Binding a helical face of ferritin with a minibinder

The surface covered by this binder lies mostly along one helix of a ferritin from Chromatiales. Histidines and hydrophobic side chains, including a tryptophan, fill one end of the patch, while a threonine and glutamates make the other end more polar. A second helix borders the site.

Target sequence: MISTAMADKISDQINREFYSAYLYLALSTEADNANLRGTAAWFLAKYHEESAHGLKMVRYLLDQGAKVTHGAIAAPASQTGSVLAMFERTLEHEQQVTAAIHDIVDQALSEKDHATNIFMHWFVTEQIEEEATVNDILGRLRLFGDRSEGLLMIDNELAAAAKSMEQEEPVA

Starting binder, 76 residues: RRERYRGLLAAAKTPEERRALYAVVEEQGVEGERLNAAAASTEGSAGEQERRGRAAKEFAEELNNFVLELDRLLAQ

A model of the two together, with the target as the first chain:
């Protein structure tokens, strides 16, 4: 049976996942205001993904018979000023999320909480993919994004990536 | 793998046999860590990278379902 301490820690993570969603929604609106619609669509897709991450953890706690505790969600630290800054903020944030996920794994191991340890492996993999994706985008922005043509090209690539994210079928 | 997990749960009839299945959980957890490391690799094509990530996540979900059922059976 999941411990109260672990359930509280996962509730904190749920709160963090919904903060992530709110942050990405804010970055989406910043991009849209700048007429970077591909970038806006990409961050909106991320908003949906992070919301799904929060709900996945909610379902886990409910399946464990635990109480979900809901905290306040802070206003996101947005208004970055550029697409490069949007993705730098994104990487910084995802690294904090990764660290928090590893803290949960560490506590699950110390408690011998097998179910939570294994449940969190999915998120460990997801964070590897998310950081890799953002790092790749940052690399392209640093090479090409300081000119209008390069930024437009990257915006179009982000639009295509966002459509692909929307059109993928659920994996069983 | 899902078939293996179902078979192990069906064969373990006593609480002692069920508790012994945590050795399988630990063994499979190590394999899950290996799959996460493979998912982090940039070797191969983009399609190969995507398949490794999907494999790691599917492995984790299947193993989690196994552990949850084992916990449920031992709580009876």
């Amino acid at each position: 049976m999941i411990s109260t301490a672990m359930a509280d820690k996962i509730s904190d993570q749920i709160n963090r996942e919904f903060y992530s969603a709110y942050l990405y929604l804010a970055l989406s609106t910043e991009a849209d205001n700048a007429n970077l619609r591909g970038t806006a669509a990409w961050f909106l897709a991320k908003y949906h993904e992070e919301s799904a991450h929060g709900l996945k953890m909610v379902r886990y706690l409910l399946d464990q018979g635990a109480k979900v505790t809901h905290g306040a969600i802070a206003a996101p630290a947005s208004q970055t000023g550029s697409v490069l800054a949007m993705f730098e903020r994104t990487l910084e944030h995802e690294q904090q999320v990764t660290a928090a996920i590893h803290d949960i794994v560490d506590q699950a191991l110390s408690e011998k909480d097998h179910a939570t340890n294994i449940f969190m492996h999915w998120f460990v993999t997801e964070q590897i993919e998310e950081e890799a994706t953002v790092n790749d985008i940052l690399g392209r922005l640093r090479l090409f994004g300081d000119r209008s043509e390069g930024l437009l090209m990257i915006d179009n690539e982000l639009a295509a990536a966002a459509k692909s994210m929307e059109q993928e079928e659920p994996v069983a | 793998r899902r078939e293996r997990y179902r078979g192990l749960l069906a064969a373990a009839k006593t609480p002692e046999e069920r508790r012994a299945l945590y050795a399988v959980v630990e063994e499979q957890g190590v394999e899950g860590e290996r799959l996460n490391a493979a998912a982090a690799s940039t070797e191969g094509s983009a399609g190969e990278q995507e398949r490794r990530g999907r494999a790691a996540k599917e492995f984790a979900e299947e193993l989690n379902n196994f552990v949850l059922e084992l916990d449920r059976l031992l709580a009876q």

All structures and binding outcomes here were predictions from a modeled interface, with nothing measured.

The starting binder met ferritin through its second and third helices. From helix 2, Tyr22 and Val25 rested against target His114, Asn36 hydrogen-bonded to target Thr125, and Ala40 touched target Ile128. Helix 3 ran along the same face, combining nonpolar contacts with salt bridges. Each variant carried mutations in the binder and was compared with its parent, the best design up to that point.

Variant 1. N64V was predicted to leave the stability of the complex about the same. Valine in helix 3 lay against target Phe119, as asparagine had. Binder Leu68 gained contact with target Gln64 while binder Ala60 lost its packing with target His121, changes that may have offset each other. The starting design remained the parent.

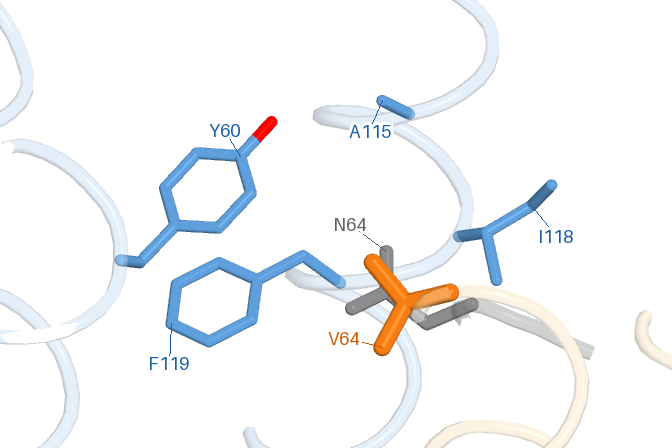
N64V near target Tyr60, Ala115, Ile118 and Phe119, with the old side chain gray, the new one orange and target residues blue. Only one of the repeated predictions is pictured each time, with dashes for its possible hydrogen bonds; only those that persist from model to model count as bonds in the text.

Variant 2. Together, K57Q and E61D were predicted to destabilize the complex. In the parent's helix 3, Lys57 lay across target Trp122 and Thr125 and formed salt bridges with Glu126 and Glu129. Binder Glu61 paired with target Lys56 and both touched and hydrogen-bonded to Trp122. The variant could not be placed reliably, but glutamine's lack of charge or aspartate's shorter reach could have weakened this network.

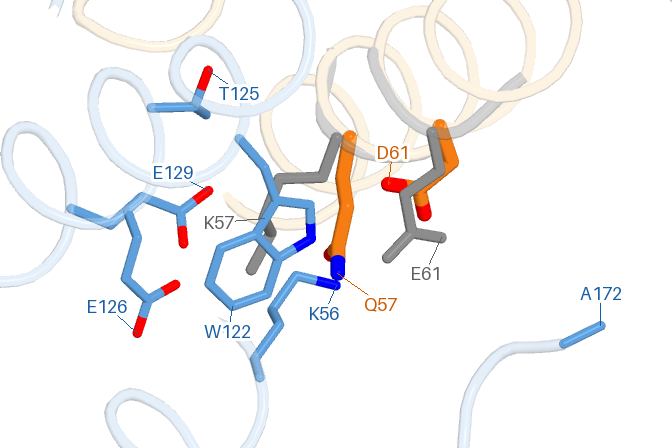
K57Q and E61D laid onto the parent's pose, near target Lys56, Trp122, Glu126 and Glu129.

Variant 3. L68N gave a complex predicted to be less stable. Leu68 in binder helix 3 had only grazed target Tyr60, Gln64 and Ala115, and the variant's position was uncertain, so contacts did not explain the loss. Asparagine's low helix propensity may have contributed.

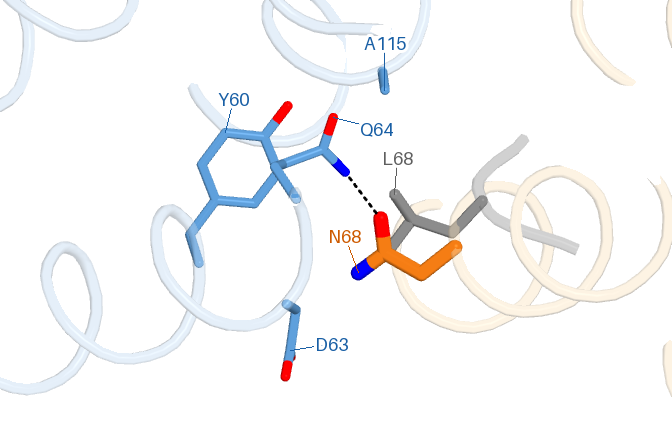
L68N beside target Tyr60, Asp63, Gln64 and Ala115.

Variant 4. For L63V with N64D, the prediction was destabilization. These helix 3 neighbors had contacted target Ile118 and Phe119, respectively, and no dependable arrangement emerged after mutation. Valine shortens a hydrophobic side chain and aspartate brings charge toward an aromatic ring; either could have been costly.

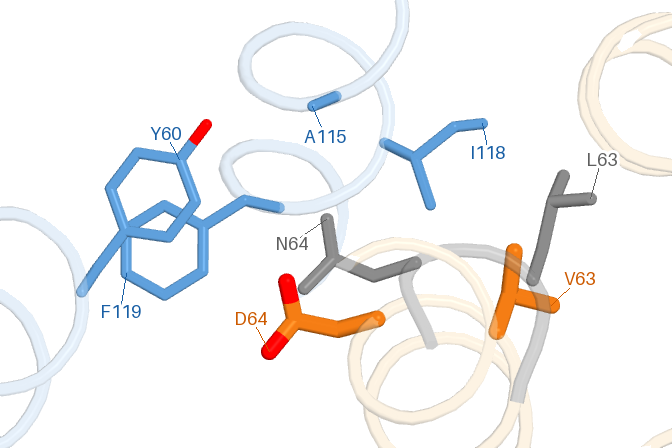
L63V and N64D near target Tyr60, Ala115, Ile118 and Phe119.

Variant 5. G53R was predicted neither to stabilize nor to destabilize the complex appreciably. Gly53 in binder helix 3 had scarcely reached target Thr125 and Glu129, whereas arginine lay against Glu129. Despite the opposite charges, no salt bridge appeared, and the mutation was not kept.

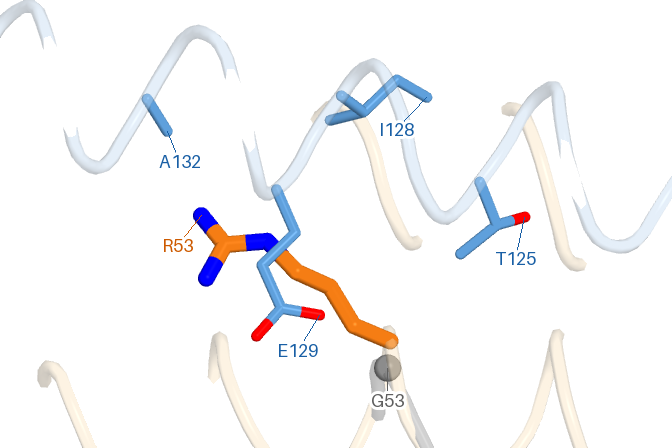
G53R with target Thr125, Ile128, Glu129 and Ala132.

Variant 6. Combining K57R and L68F was predicted to destabilize the complex. Arginine altered the charged group facing target Glu126 and Glu129, while phenylalanine added bulk where leucine had brushed target Tyr60, Gln64 and Ala115. The new contacts were uncertain, and this pair alone could not separate the effects.

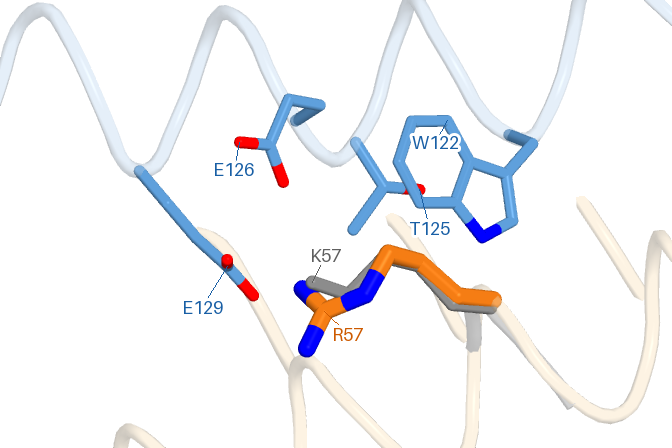
K57R laid onto the parent's pose, near target Trp122, Thr125, Glu126 and Glu129.

Variant 7. L63R lowered the predicted stability of the complex. Binder Leu63 had given target Ile118 a nonpolar partner. Arginine could not be positioned with confidence, but a charge would plausibly be hard to accommodate against isoleucine.

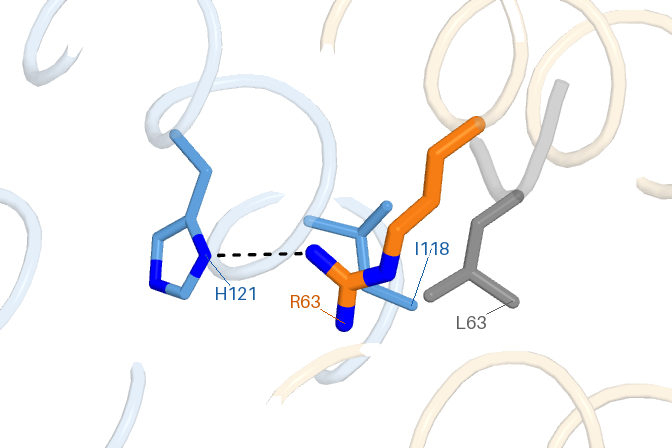
L63R next to target Ile118.

Variant 8. V25K, in helix 2, was predicted to destabilize the complex. Valine had rested against target His114, and the lysine variant had no trustworthy placement. A flexible, charged side chain was probably a poor substitute for a compact nonpolar surface beside the histidine.

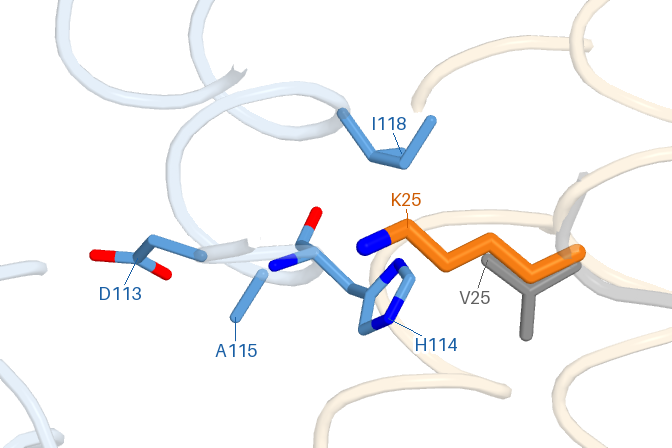
V25K laid onto the parent's pose, near target Asp113, His114, Ala115 and Ile118.

Variant 9. With V25A, the complex was again predicted to lose stability, and its geometry was uncertain. Alanine adds no charge and favors helices, so the likelier cost was less contact with target His114. Both replacements suggested that valine's size and shape mattered.

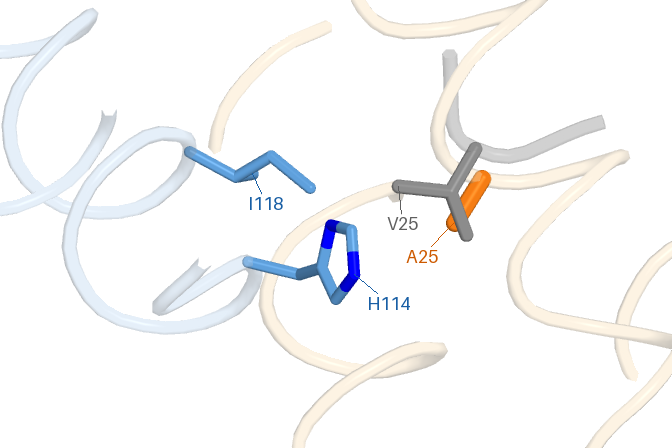
V25A beside target His114 and Ile118.

Variant 10. K57R alone was predicted to destabilize the complex. No reliable binding mode remained, although the charge was conserved. Lysine may have had the particular reach and shape needed to cross target Trp122 and Thr125 while engaging Glu126 and Glu129.

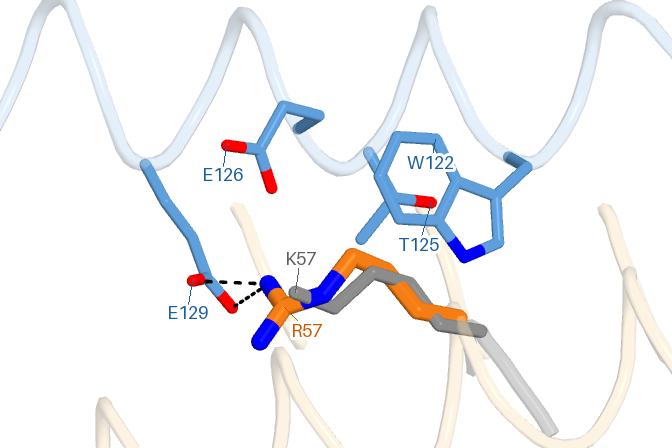
K57R among target Trp122, Thr125, Glu126 and Glu129.

Variant 11. Pairing K57R with N64V led to predicted destabilization. Whether the contacts around target Trp122 and Phe119 survived could not be established. Since N64V alone had been roughly neutral and K57R alone unfavorable, arginine was the likelier cause.

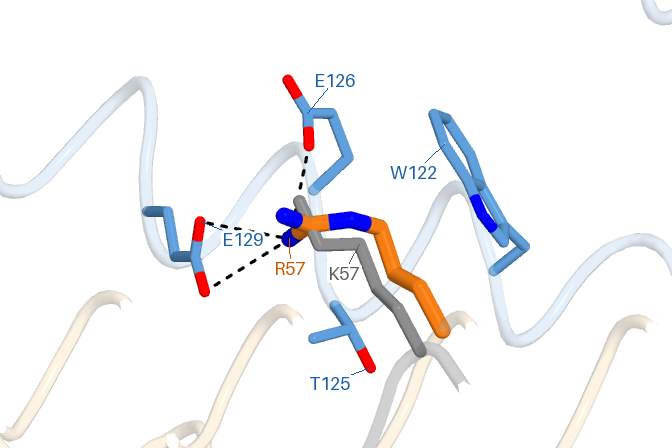
K57R facing target Trp122, Thr125, Glu126 and Glu129.

Variant 12. A56R and L63V were jointly predicted to destabilize the complex. In binder helix 3, Ala56 had sat against target Thr125, and Leu63 against target Ile118. Arginine may have crowded the first site, or valine may have fallen short at the second, but the modeled arrangement was too uncertain to tell.

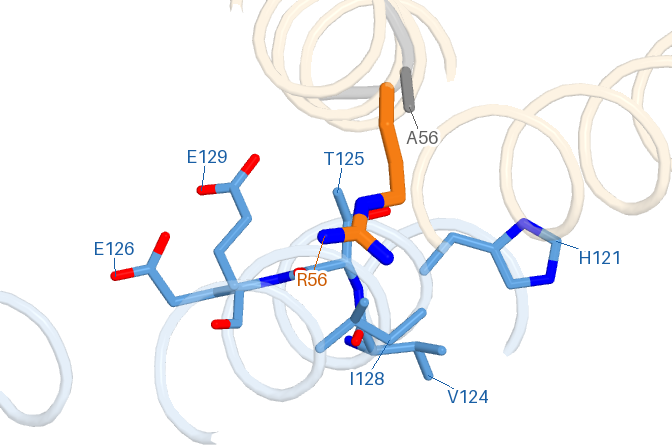
A56R laid onto the parent's pose, near target His121, Val124, Thr125 and Ile128.

Variant 13. L63F was predicted to make the complex less stable, and it left the binder without a clear placement. Phenylalanine is nonpolar but broader and more rigid than leucine, suggesting that the site beside target Ile118 depended on shape as well as hydrophobicity.

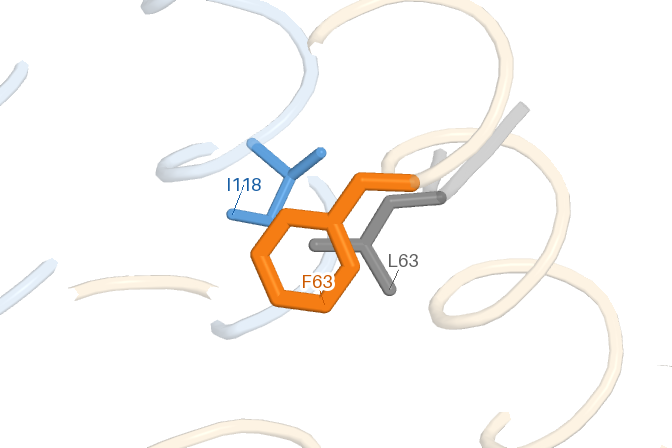
L63F beside target Ile118.

Variant 14. G29E with G32M was predicted to stabilize the complex greatly. In binder helix 2, Gly29 had only skimmed target Ile118 and His121, and Gly32 had made no lasting contact. Glu29 now hydrogen-bonded to target His114 and Asn117 and lay against His114 and Ile118, while Met32 covered target Ile118 and His121. Binder Glu33 gained packing and a hydrogen bond with His121, and binder Asn64 bonded to the backbone of target Ala115, although binder Val67 lost contact with His114. Replacing the glycines probably filled empty space and steadied the helix, but neither mutation was tested alone. This variant became the parent.

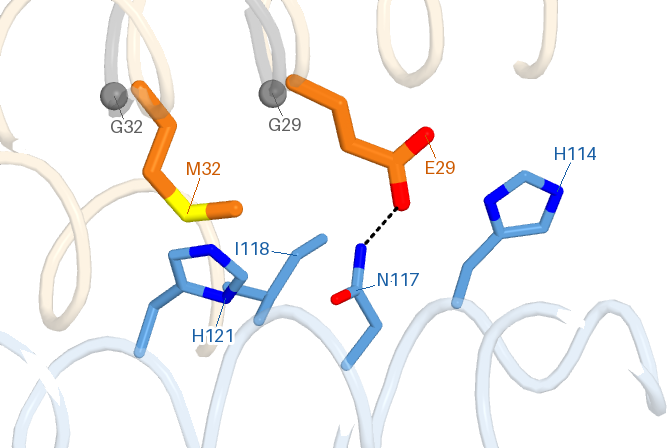
G29E and G32M with target His114, Asn117, Ile118 and His121.

Variant 15. Adding E26H and A39F was predicted to destabilize the complex severely. In binder helix 2, Glu26 had lightly touched target His114, whereas His26 had no consistent partner. Binder Phe39 pressed against target Thr125, Ile128 and Glu129, where alanine had hardly reached the surface. However, binder Glu33 lost its hydrogen bond to target His121, and binder Ala56 lost contact with Thr125. The ring may have wedged the partners apart, though E26H could also have been responsible.

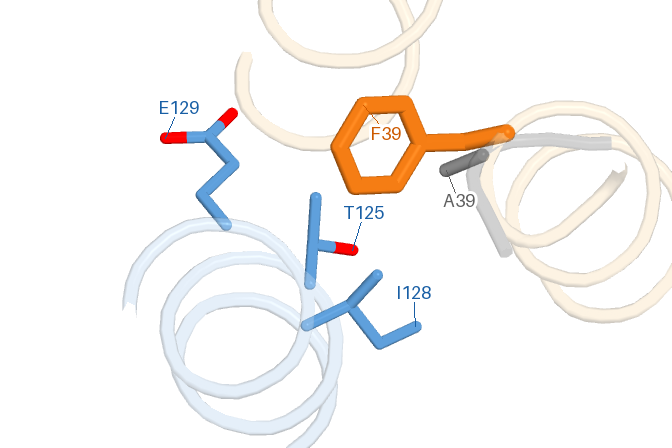
A39F near target Thr125, Ile128 and Glu129.

Variant 16. K57A with A60G brought a large predicted destabilization, with no dependable binding geometry. Alanine could not reproduce lysine's salt bridges to target Glu126 and Glu129. Binder Ala60 had only brushed target Ile118, His121 and Trp122 in this parent, but glycine may have loosened helix 3. Variant 14 remained the parent.

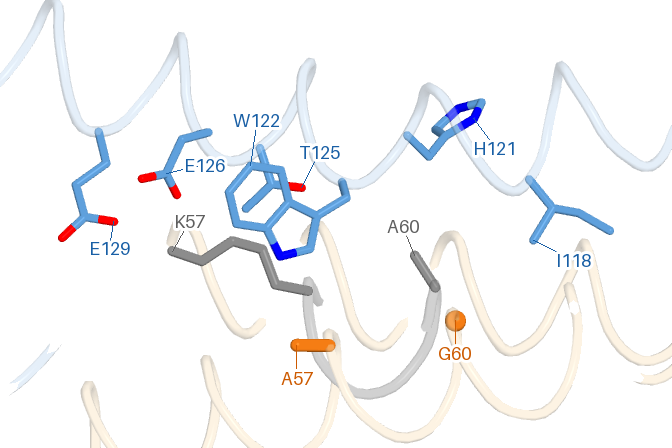
K57A and A60G near target Ile118, His121, Trp122, Glu126 and Glu129.

Variant 17. N64L was predicted to stabilize the complex. Asparagine had bonded to the backbone of target Ala115 and touched Ile118 and Phe119; leucine instead nestled against Ala115 and Phe119. Nonpolar packing and high helix propensity may have outweighed losing that bond and the contact of binder Ala56 with target Thr125. Valine, shorter and less suited to helices, had brought no gain, though in a different parent. N64L was carried forward.

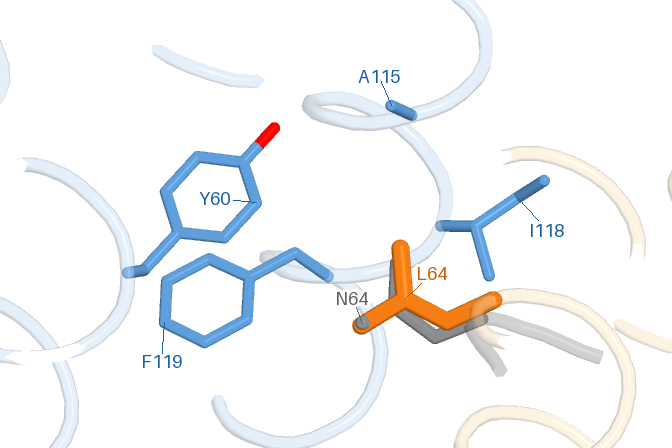
N64L with target Tyr60, Ala115, Ile118 and Phe119.

Variant 18. With G53Y, the prediction was further stabilization. Tyrosine lay against target Glu129, which glycine had hardly reached, and binder Ala56 regained contact with target Thr125. Arginine had also reached Glu129 without benefit, so that contact alone did not explain the gain. The flat ring may have fitted better, or the changed parent may have mattered. G53Y was kept.

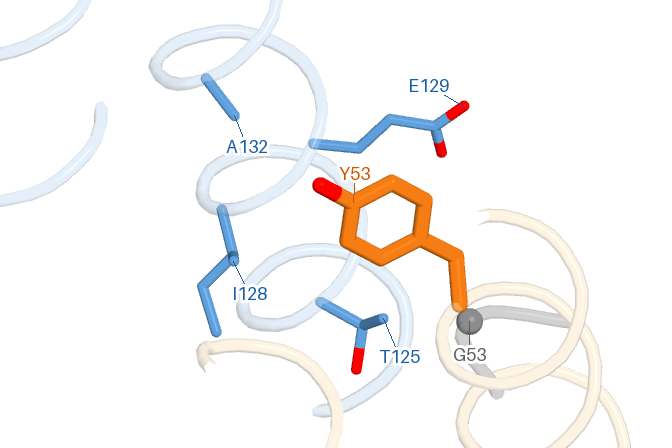
G53Y beside target Thr125, Ile128, Glu129 and Ala132.

The best design was variant 18, carrying G29E, G32M, G53Y and N64L. Its interface was modeled with confidence, and its complex was predicted to be far more stable than the starting one.

Final binder: RRERYRGLLAAAKTPEERRALYAVVEEQEVEMERLNAAAASTEGSAGEQERRYRAAKEFAEELLNFVLELDRLLAQ

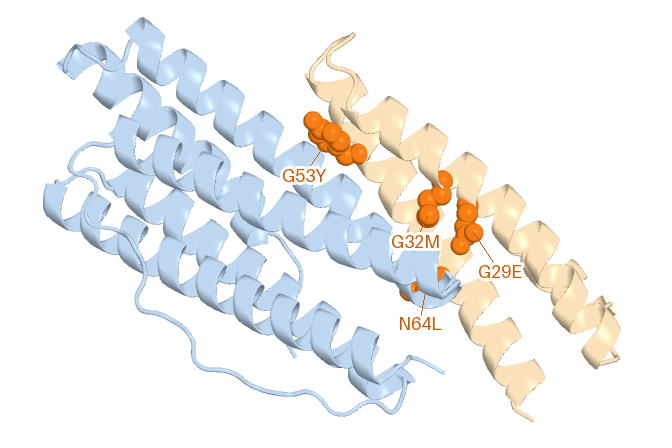
The whole final complex, with ferritin pale blue, the binder pale orange and side chains that differ from the start as orange spheres.

The predictions favored a binder that covered target His114, Ile118 and His121 closely. On binder helix 2, this meant a compact nonpolar Val25, with Glu29 and Met32 together supplying hydrogen bonding and hydrophobic surface in place of glycines. Binder Tyr22, Glu26, Glu33, Asn36 and Ala40 extended the contact strip, although their individual contributions were not tested.

On binder helix 3, the preferred residues were leucines at 63 and 64, facing target Ile118, Ala115 and Phe119, and tyrosine at 53 against target Glu129. Binder Lys57 and Glu61 flanked target Trp122 while reaching opposite charges, and even arginine did not substitute for the lysine. Binder Ala56 and Val67 added close nonpolar contacts.

The predictions argued against alanine or lysine at binder position 25, arginine or phenylalanine at 63, and asparagine at 68. Bulk at 39 or 56, glycine at 60 and aspartate at 61 or 64 also warranted caution, though each appeared only in double mutants. Overall, this surface favored side chains matched to the available space, and conserving charge or hydrophobicity alone was not enough.